# Mutations in a minibinder against an Actinomadura HK97 gp10 family phage protein

The starting design is an 82-residue helical minibinder that lays its second helix across the strands of its target, an HK97 gp10 family phage protein from Actinomadura. All structures and binding outcomes described here are computed; none has been measured.

Target sequence: MSTPTGDAITERWLSELLAELGDGPDQIHTALREAKITGQRGSRYDCPLARYVADHARKRVPSAQVKVRVYEGAVVVEIEESDTGGYREVGVEQSEAVKRFVQAFDGGYYLDLVDRAAA

Starting design: GLSPEETVERLVEEYMAEYGRRIEAHGEAEPGVIEWKFDALARALKHRASRGEVLSEETIDREFEAFLRKDFPTFAAALARQ

In silico complex, binder last:
Amino acid sequence: MSTPTGDAITERWLSELLAELGDGPDQIHTALREAKITGQRGSRYDCPLARYVADHARKRVPSAQVKVRVYEGAVVVEIEESDTGGYREVGVEQSEAVKRFVQAFDGGYYLDLVDRAAA
Amino acid sequence: GLSPEETVERLVEEYMAEYGRRIEAHGEAEPGVIEWKFDALARALKHRASRGEVLSEETIDREFEAFLRKDFPTFAAALARQ
Repeated sequence: MSTPTGDAITERWLSELLAELGDGPDQIHTALREAKITGQRGSRYDCPLARYVADHARKRVPSAQVKVRVYEGAVVVEIEESDTGGYREVGVEQSEAVKRFVQAFDGGYYLDLVDRAAA
Repeated sequence: GLSPEETVERLVEEYMAEYGRRIEAHGEAEPGVIEWKFDALARALKHRASRGEVLSEETIDREFEAFLRKDFPTFAAALARQ
């Protein structure tokens, strides 16, 4: 079995990954808590959703450098192959469930997903 | 003076300022999708500039027109009828 390349990160994969979190903000919260993901409020790169997607993308293509951006209404994965410097982006529009979660989290809900202050 | 990449960033910011709310009001895409697509345009043009391509303002304007037709086709069609 060969190691997947960055081509293994597709719009379908990204959509399915996000859908597996749940069909509402509370289900998404529970999935992220169970995955032990935390993050920062109002952060495009360091919110819990961005970190969750980045962790899964890195596991799927460990040979690539991955950066995930969470926009209002979209999630985008940037992929750079370490060997060749090849670069691509994969993005999807957020479902209603994901949008509601991001709005709730950035608006102050789900405190248990917030990074603790650095010690 | 601005570097070539900084010039691209500035011009795309000007385009976003001019067209972003109009695209949003047209209802074709959500604000975050609009932001994503403008960021992606800027990244693509900055990559070309970093490789040594000379991107004149006229070339960047042409790339922006193509970008609108590709990523916001309903808005682009409405704009063309004006």

On binder helix 2, Trp36 rests against target Tyr71, Ala74, Val76 and Gly91. Binder Glu35 and Asp39 both form salt bridges with target Arg44 and lie against target Tyr71, to which Asp39 also hydrogen-bonds. Binder Arg43 pairs with target Glu89 while sitting against the like-charged target Arg69. Near the start of the helix, binder Val33 touches target Glu93, binder Gly32 shares a backbone hydrogen bond with target Glu72, and binder Glu30, in the preceding loop, pairs with target Lys99. Below, residues belong to the binder unless marked as the target's.

1. Glu13Arg reverses a charge on helix 1, where the glutamate has no lasting contact with the target. The mutation is computed to be neutral. The arginine does not engage the target either, and the starting design remains the best design so far.

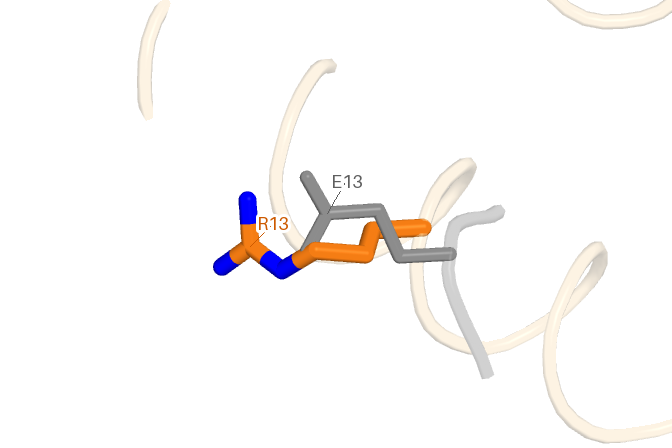
Glu13Arg, with no target residue near enough to draw; close-ups show the old side chain in gray, the new one in orange and any target residues in blue. Dashes in these pictures mark polar contacts in a single prediction; some don't hold up in repeat predictions, and the text doesn't count them.

2. Gly1Ser adds a small polar side chain at the N-terminus, which lies outside the interface. The computed result is essentially unchanged, and the mutation is not kept. Ser1 finds no partner on the target, which probably explains the lack of effect.

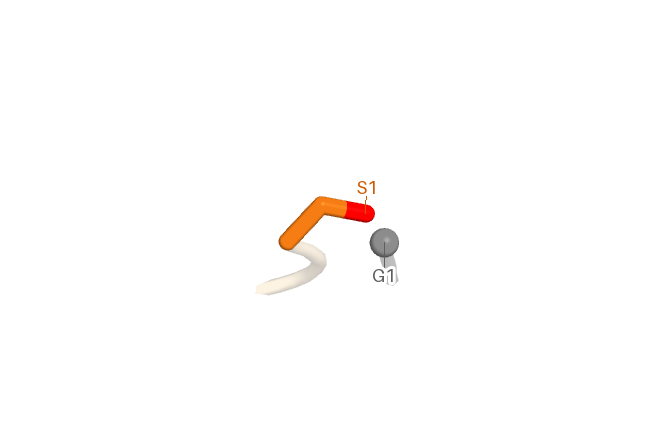
Gly1Ser, with no target residue within drawing distance.

3. Ala40Leu enlarges a helix 2 residue that only grazes target Glu89. This mutant is computed to be unfavorable and is dropped. The leucine does lie against target Glu89, but a nonpolar group may screen that carboxylate from water without offering a hydrogen bond in return.

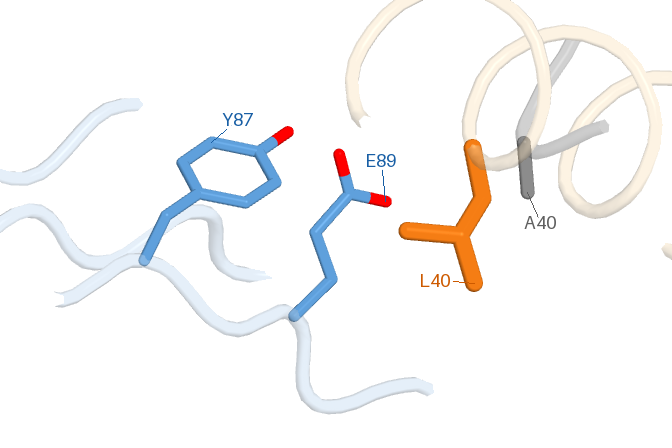
Ala40Leu with target Tyr87 and Glu89.

4. Glu30Met and Gly32Pro together replace the salt-bridge partner of target Lys99 and the glycine bonded to the backbone of target Glu72. The pair is computed to be strongly unfavorable and is discarded. The binder can no longer be placed reliably on the target. Methionine lacks the charge, while proline lacks an amide hydrogen and restricts the backbone, so either could contribute.

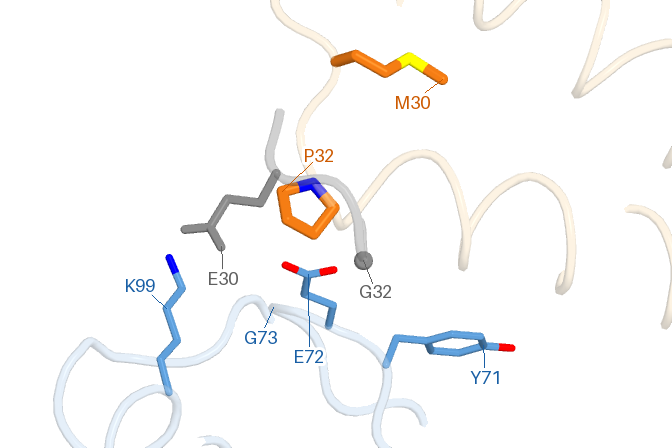
Gly32Pro and Glu30Met with target Tyr71, Glu72, Gly73 and Lys99.

5. Ala40Ser adds a hydroxyl to the residue that grazes target Glu89, and Thr59Ile changes a helix 3 residue outside the interface. Computed to be favorable, this mutant becomes the best design so far. Ser40 hydrogen-bonds to target Glu89, Asp39 gains a salt bridge with target Arg69, and Ile59 makes no lasting target contact. The new hydrogen bond is a plausible source of the gain, although this mutant alone cannot separate the two mutations.

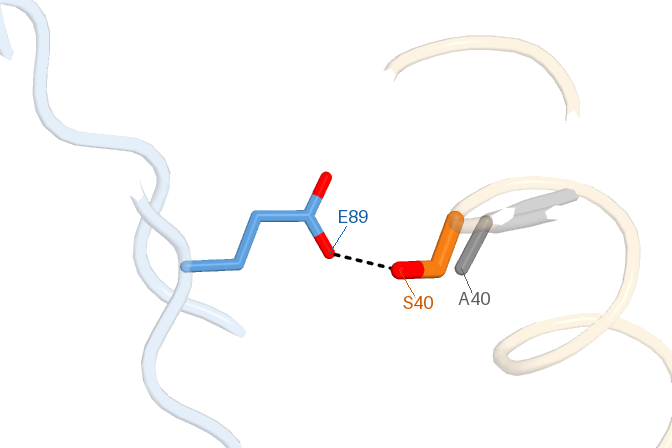
Ala40Ser with target Glu89.

6. Glu65Arg reverses a charge on helix 3, at a position with no regular partner on the target. The computed effect is negligible, and Glu65 stays. Arg65 also remains out of the interface. The salt bridge between Asp39 and target Arg69 disappears, which suggests that this particular pairing matters little here.

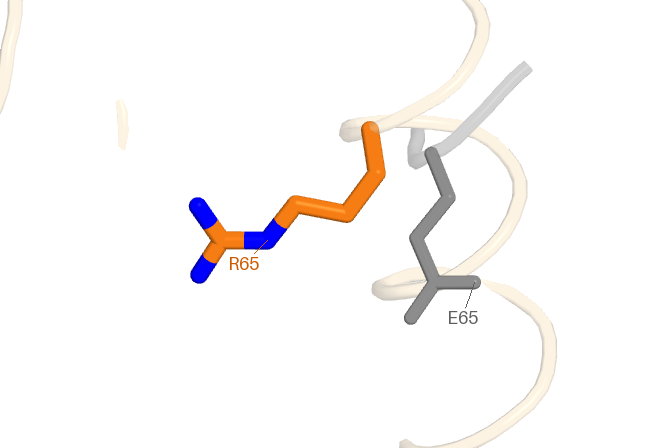
Glu65Arg, with no target residue near enough to show.

7. Gly32Lys puts a long side chain on the residue bonded to the backbone of target Glu72, while Glu35Ser shortens the one that pairs with target Arg44 and lies against target Tyr71. Together they are computed to be strongly unfavorable, and neither is kept. No dependable binding arrangement emerges. Removing an acid and adding a base near target Arg44 may spoil the charge match, but the share of each mutation is unknown.

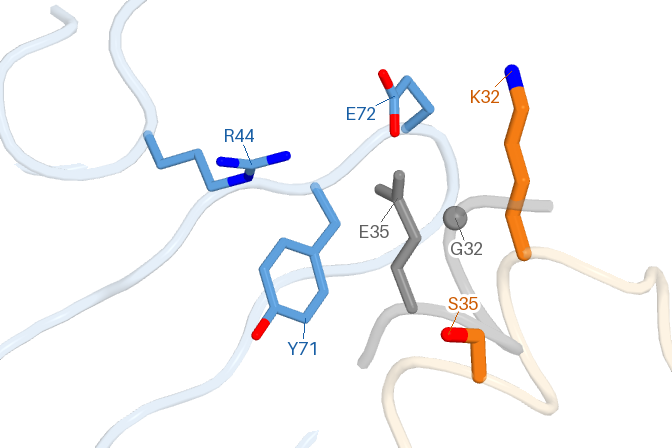
Gly32Lys and Glu35Ser with target Arg44, Tyr71 and Glu72.

8. Ser40Glu replaces the hydrogen-bond partner of target Glu89, and His47Asn replaces a helix 2 ring that rests on target Tyr87. The mutant is set aside, as it is computed to be highly unfavorable. Its position on the target is uncertain. Repulsion between Glu40 and target Glu89 is a likely factor, and the loss of the histidine's packing may add to it.

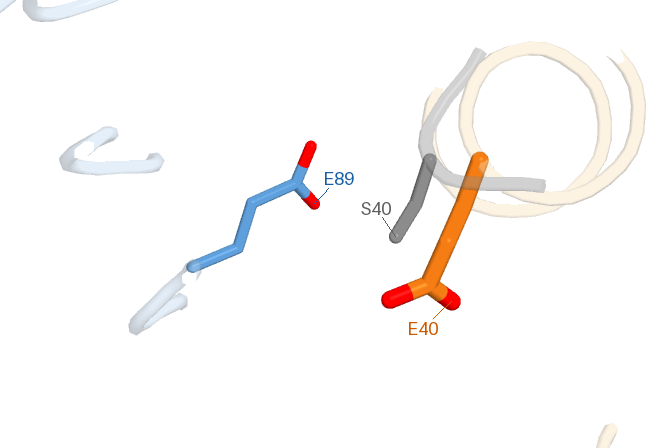
Ser40Glu with target Glu89.

9. Ala44Ile places a larger, branched side chain on helix 2, where alanine has no lasting target contact. The mutation is computed to be favorable and joins Ser40 and Ile59 in the best design so far. Ile44 reaches target Tyr87, whose aromatic ring probably suits a nonpolar neighbor. Arg43 now also lies against that tyrosine, Trp36 extends its contacts to target Val92, and His47 hydrogen-bonds to the backbone of target Gly85. These gains appear to outweigh the loss of the backbone bond between Gly32 and target Glu72.

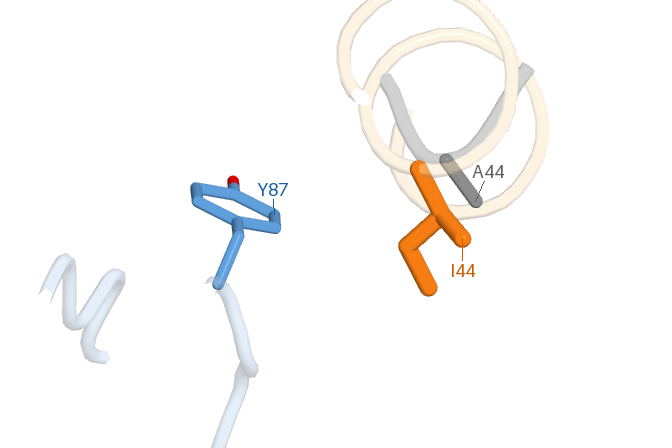
Ala44Ile with target Tyr87.

10. Ala42Leu enlarges a helix 2 residue that does not engage the target, and Ile44Arg puts a charge in place of the side chain resting on target Tyr87. This combination is computed to be strongly unfavorable and is not carried forward. Neither new residue holds a target contact, and Trp36 loses target Val92. Gly32 regains its bond to target Glu72 and Arg43 hydrogen-bonds to target Tyr87, but these bonds seem not to make up for the lost packing.

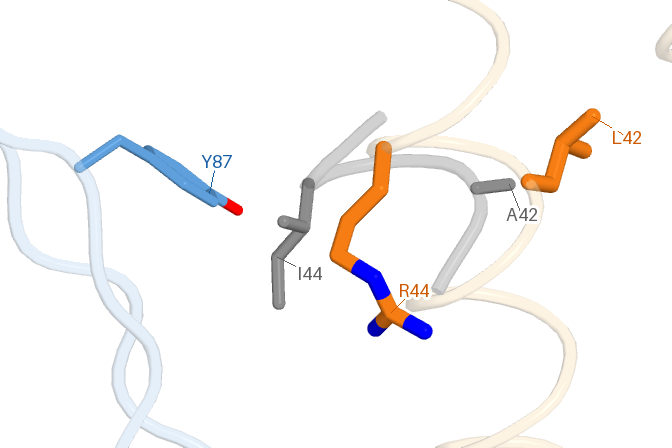
Ile44Arg and Ala42Leu with target Tyr87.

11. Ile44Val trims one carbon from the side chain that lies on target Tyr87. The shorter residue is computed to be unfavorable, so isoleucine stays. Valine still touches the tyrosine, and the contacts alone do not explain the difference; it may simply cover less of the ring.

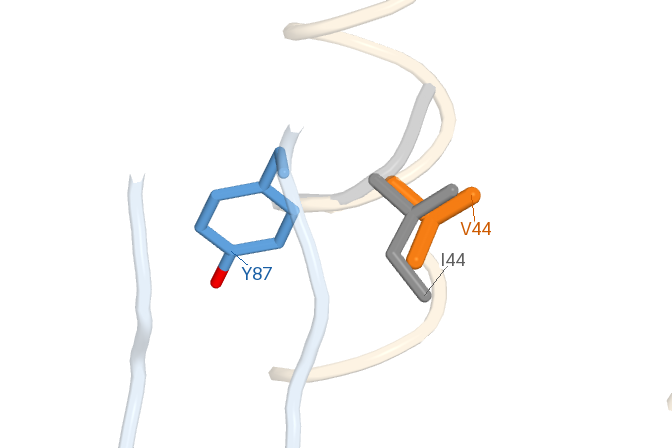
Ile44Val with target Tyr87.

12. Ser40Ala removes the hydroxyl bonded to target Glu89, leaving Ile44 and Ile59 in place. The reversion is computed to be unfavorable, and serine is retained. Alanine once more only brushes the glutamate. Because position 40 changes alone, this mutant supports a contribution from Ser40 itself, most likely through its hydrogen bond.

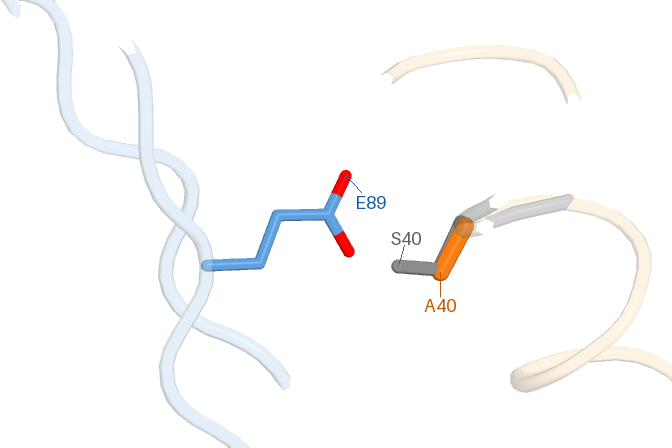
Ser40Ala with target Glu89.

13. Asp39Tyr and Arg43Gly alter neighboring turns of helix 2. In the best design so far, both original residues hydrogen-bond to target Tyr71; Asp39 also pairs with target Arg44, while Arg43 bridges target Glu78 and Glu89 and lies against target Tyr87. The double mutation is computed to be strongly unfavorable and is rejected. The mutant has no well-defined placement, plausibly because a central network of charge pairs is gone. Glycine may also weaken the helix.

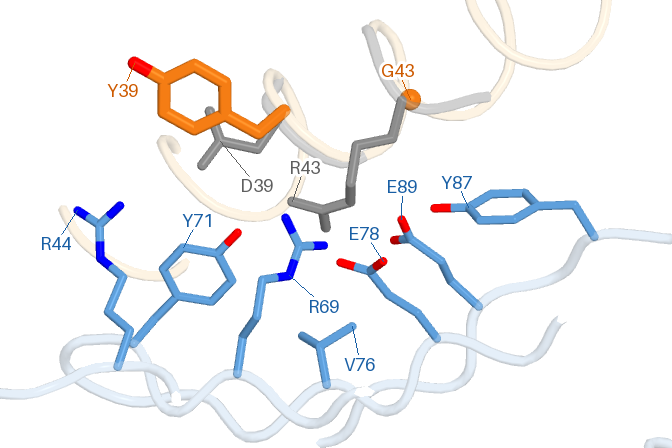
Arg43Gly and Asp39Tyr with target residues including Arg44, Arg69, Tyr71, Glu78, Tyr87 and Glu89.

14. Val33Phe enlarges the residue touching target Glu93, and Asp39Gln neutralizes the acid that contacts target Arg44 and Tyr71. Computed to be highly unfavorable, the mutant goes no further. Phe33 only skims target Glu93, and Trp36 loses target Val92. Gln39 hydrogen-bonds to target Arg69 and Tyr71 but forms no salt bridge. Neutral hydrogen bonds may be a poor substitute for a charge here, though a poorly fitting phenylalanine could also be responsible.

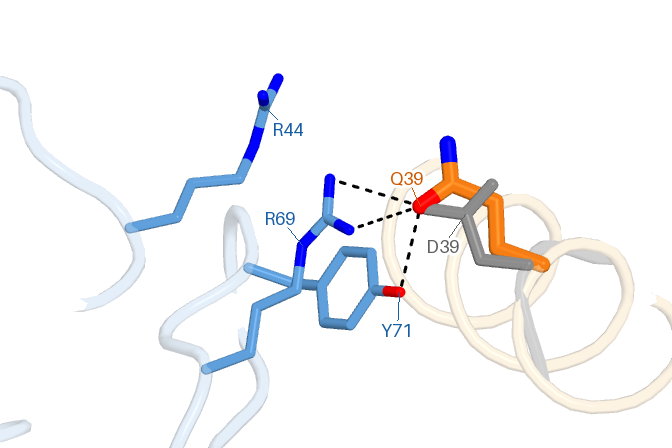
Asp39Gln with target Arg44, Arg69 and Tyr71.

15. His47Arg lengthens the residue that rests on target Tyr87 and hydrogen-bonds to the backbone of target Gly85. The exchange is computed to be unfavorable, and histidine is kept. Arginine preserves both contacts and adds a salt bridge with target Glu80, while Gly32 recovers its bond to target Glu72. However, Trp36 parts from target Val92 and Arg43 from target Tyr87. The longer side chain may shift the helix, costing more in packing than the new polar contacts return.

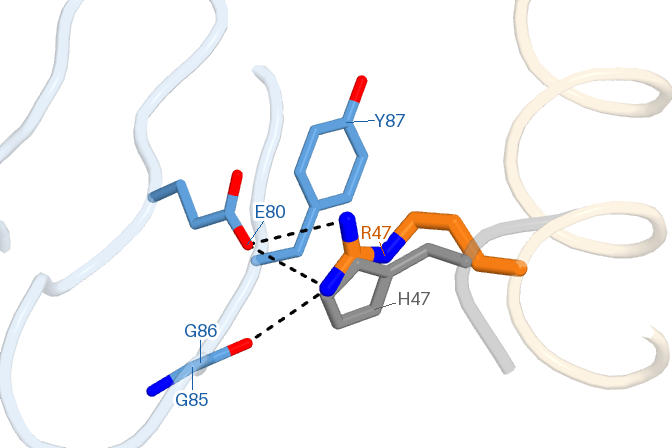
His47Arg with target Glu80, Gly85, Gly86 and Tyr87.

16. Ile44Arg, now on its own, replaces the nonpolar contact with target Tyr87. It is computed to be unfavorable and is not adopted. The new arginine finds no stable partner, Trp36 loses target Val92, and Glu30 comes near the like-charged target Glu93, although Arg43 gains a hydrogen bond to target Tyr87. Lost packing is again the likely cause. The penalty is smaller than in mutant 10, suggesting that Ala42Leu carries an additional cost there.

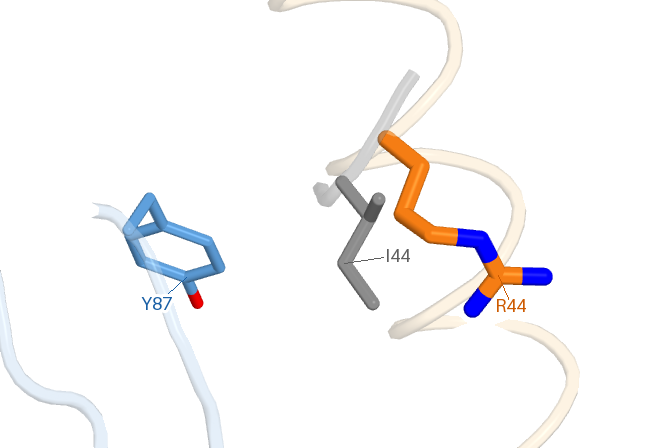
Ile44Arg with target Tyr87.

17. Glu30Ser shortens a loop residue that by this stage has no lasting target contact, and Arg69Glu reverses a charge on binder helix 3, also outside the interface. The two are computed to be favorable together, and both enter the best design so far. Ser30 only brushes target Glu72 and Glu69 does not engage the target, so the contacts offer no clear explanation. Removing an acid near target Glu72 and Glu93 might ease repulsion, but neither mutation is tested alone.

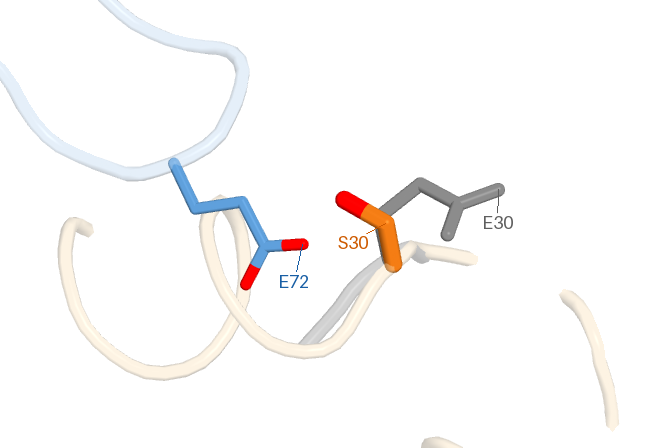
Glu30Ser with target Glu72.

18. Asp39Lys reverses the charge of a residue that now pairs with target Arg69 and hydrogen-bonds to target Tyr71, while Arg43His shortens the partner of target Glu78 and Glu89. The result is computed to be strongly unfavorable, leaving the best design so far unchanged. Lys39 still lies against target Tyr71 and His43 against target Tyr87, but the salt bridges and hydrogen bonds at both positions are gone. Ser40 gains a hydrogen bond to target Arg69, and Arg51 loses one to the backbone of target Gly85. Packing without matched charges appears insufficient at this pair of positions.

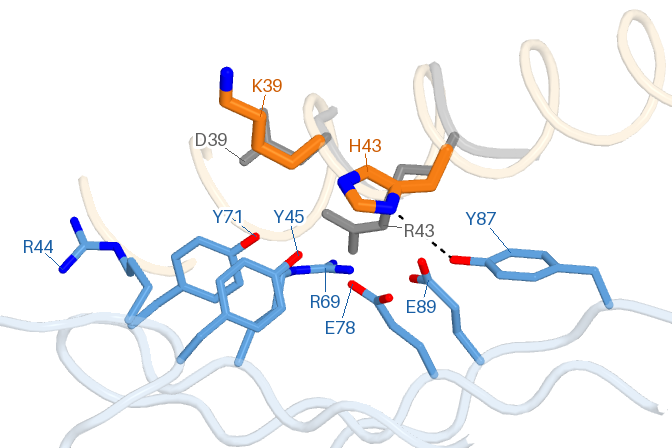
Arg43His and Asp39Lys with target residues including Arg44, Arg69, Tyr71, Glu78, Tyr87 and Glu89.

19. Gly1Ser is made again, on a design whose N-terminal glycine still has no target partner. As in mutant 2, it is computed to make no appreciable difference and is not kept. The serine likewise stays out of the interface.

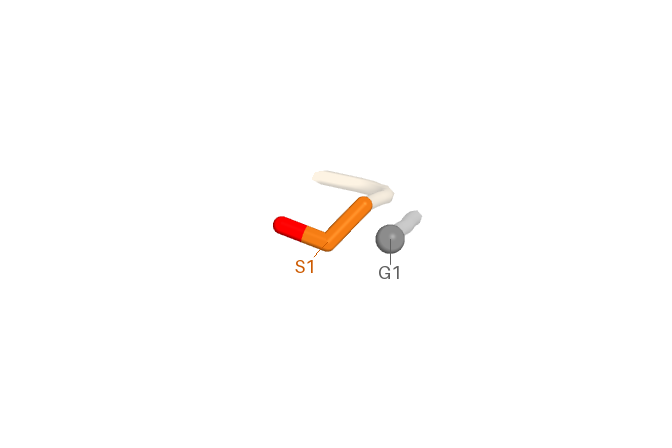
Gly1Ser, with no target residue close enough to appear.

The best design overall is mutant 17, which carries Glu30Ser, Ala40Ser, Ala44Ile, Thr59Ile and Arg69Glu. It is computed to be far more favorable than the starting design, and its interface is predicted with confidence.

Final design: GLSPEETVERLVEEYMAEYGRRIEAHGEASPGVIEWKFDSLARILKHRASRGEVLSEEIIDREFEAFLEKDFPTFAAALARQ

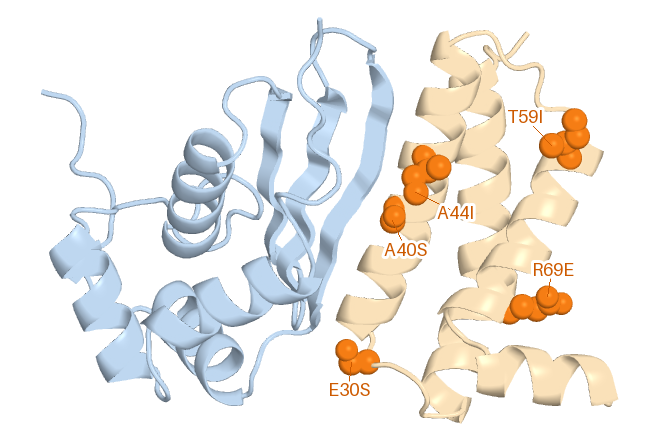
The final complex, with the target in pale blue, the binder in pale orange and the side chains that differ from the starting design as orange spheres.

For this target, the predictions favor a helix laid across the strands, with matched charges between two patches of nonpolar packing. One patch is the large aromatic Trp36, which covers target Tyr71, Ala74, Val76, Gly91 and Val92, although no mutant tests it. The other surrounds target Tyr87, where isoleucine at binder position 44 is preferred to alanine, valine or arginine, and histidine at 47 to arginine. Between the patches, the predictions favor a small hydrogen-bond donor, serine, at 40 beside target Glu89. They also favor acids at 35 and 39, facing target Arg44 and Arg69, and arginine at 43, facing target Glu78 and Glu89, though the evidence for these three comes only from double mutants. Val33 against target Glu93 and Arg51 bonded to the backbone of target Thr84 and Gly85 complete the modelled interface.

The predictions disfavor leucine at 40, stripping or reversing the central charges, and trading packing for an extra polar contact. Proline or lysine at 32, phenylalanine at 33, glutamate at 40 and leucine at 42 also warrant caution, although each appears only alongside another mutation.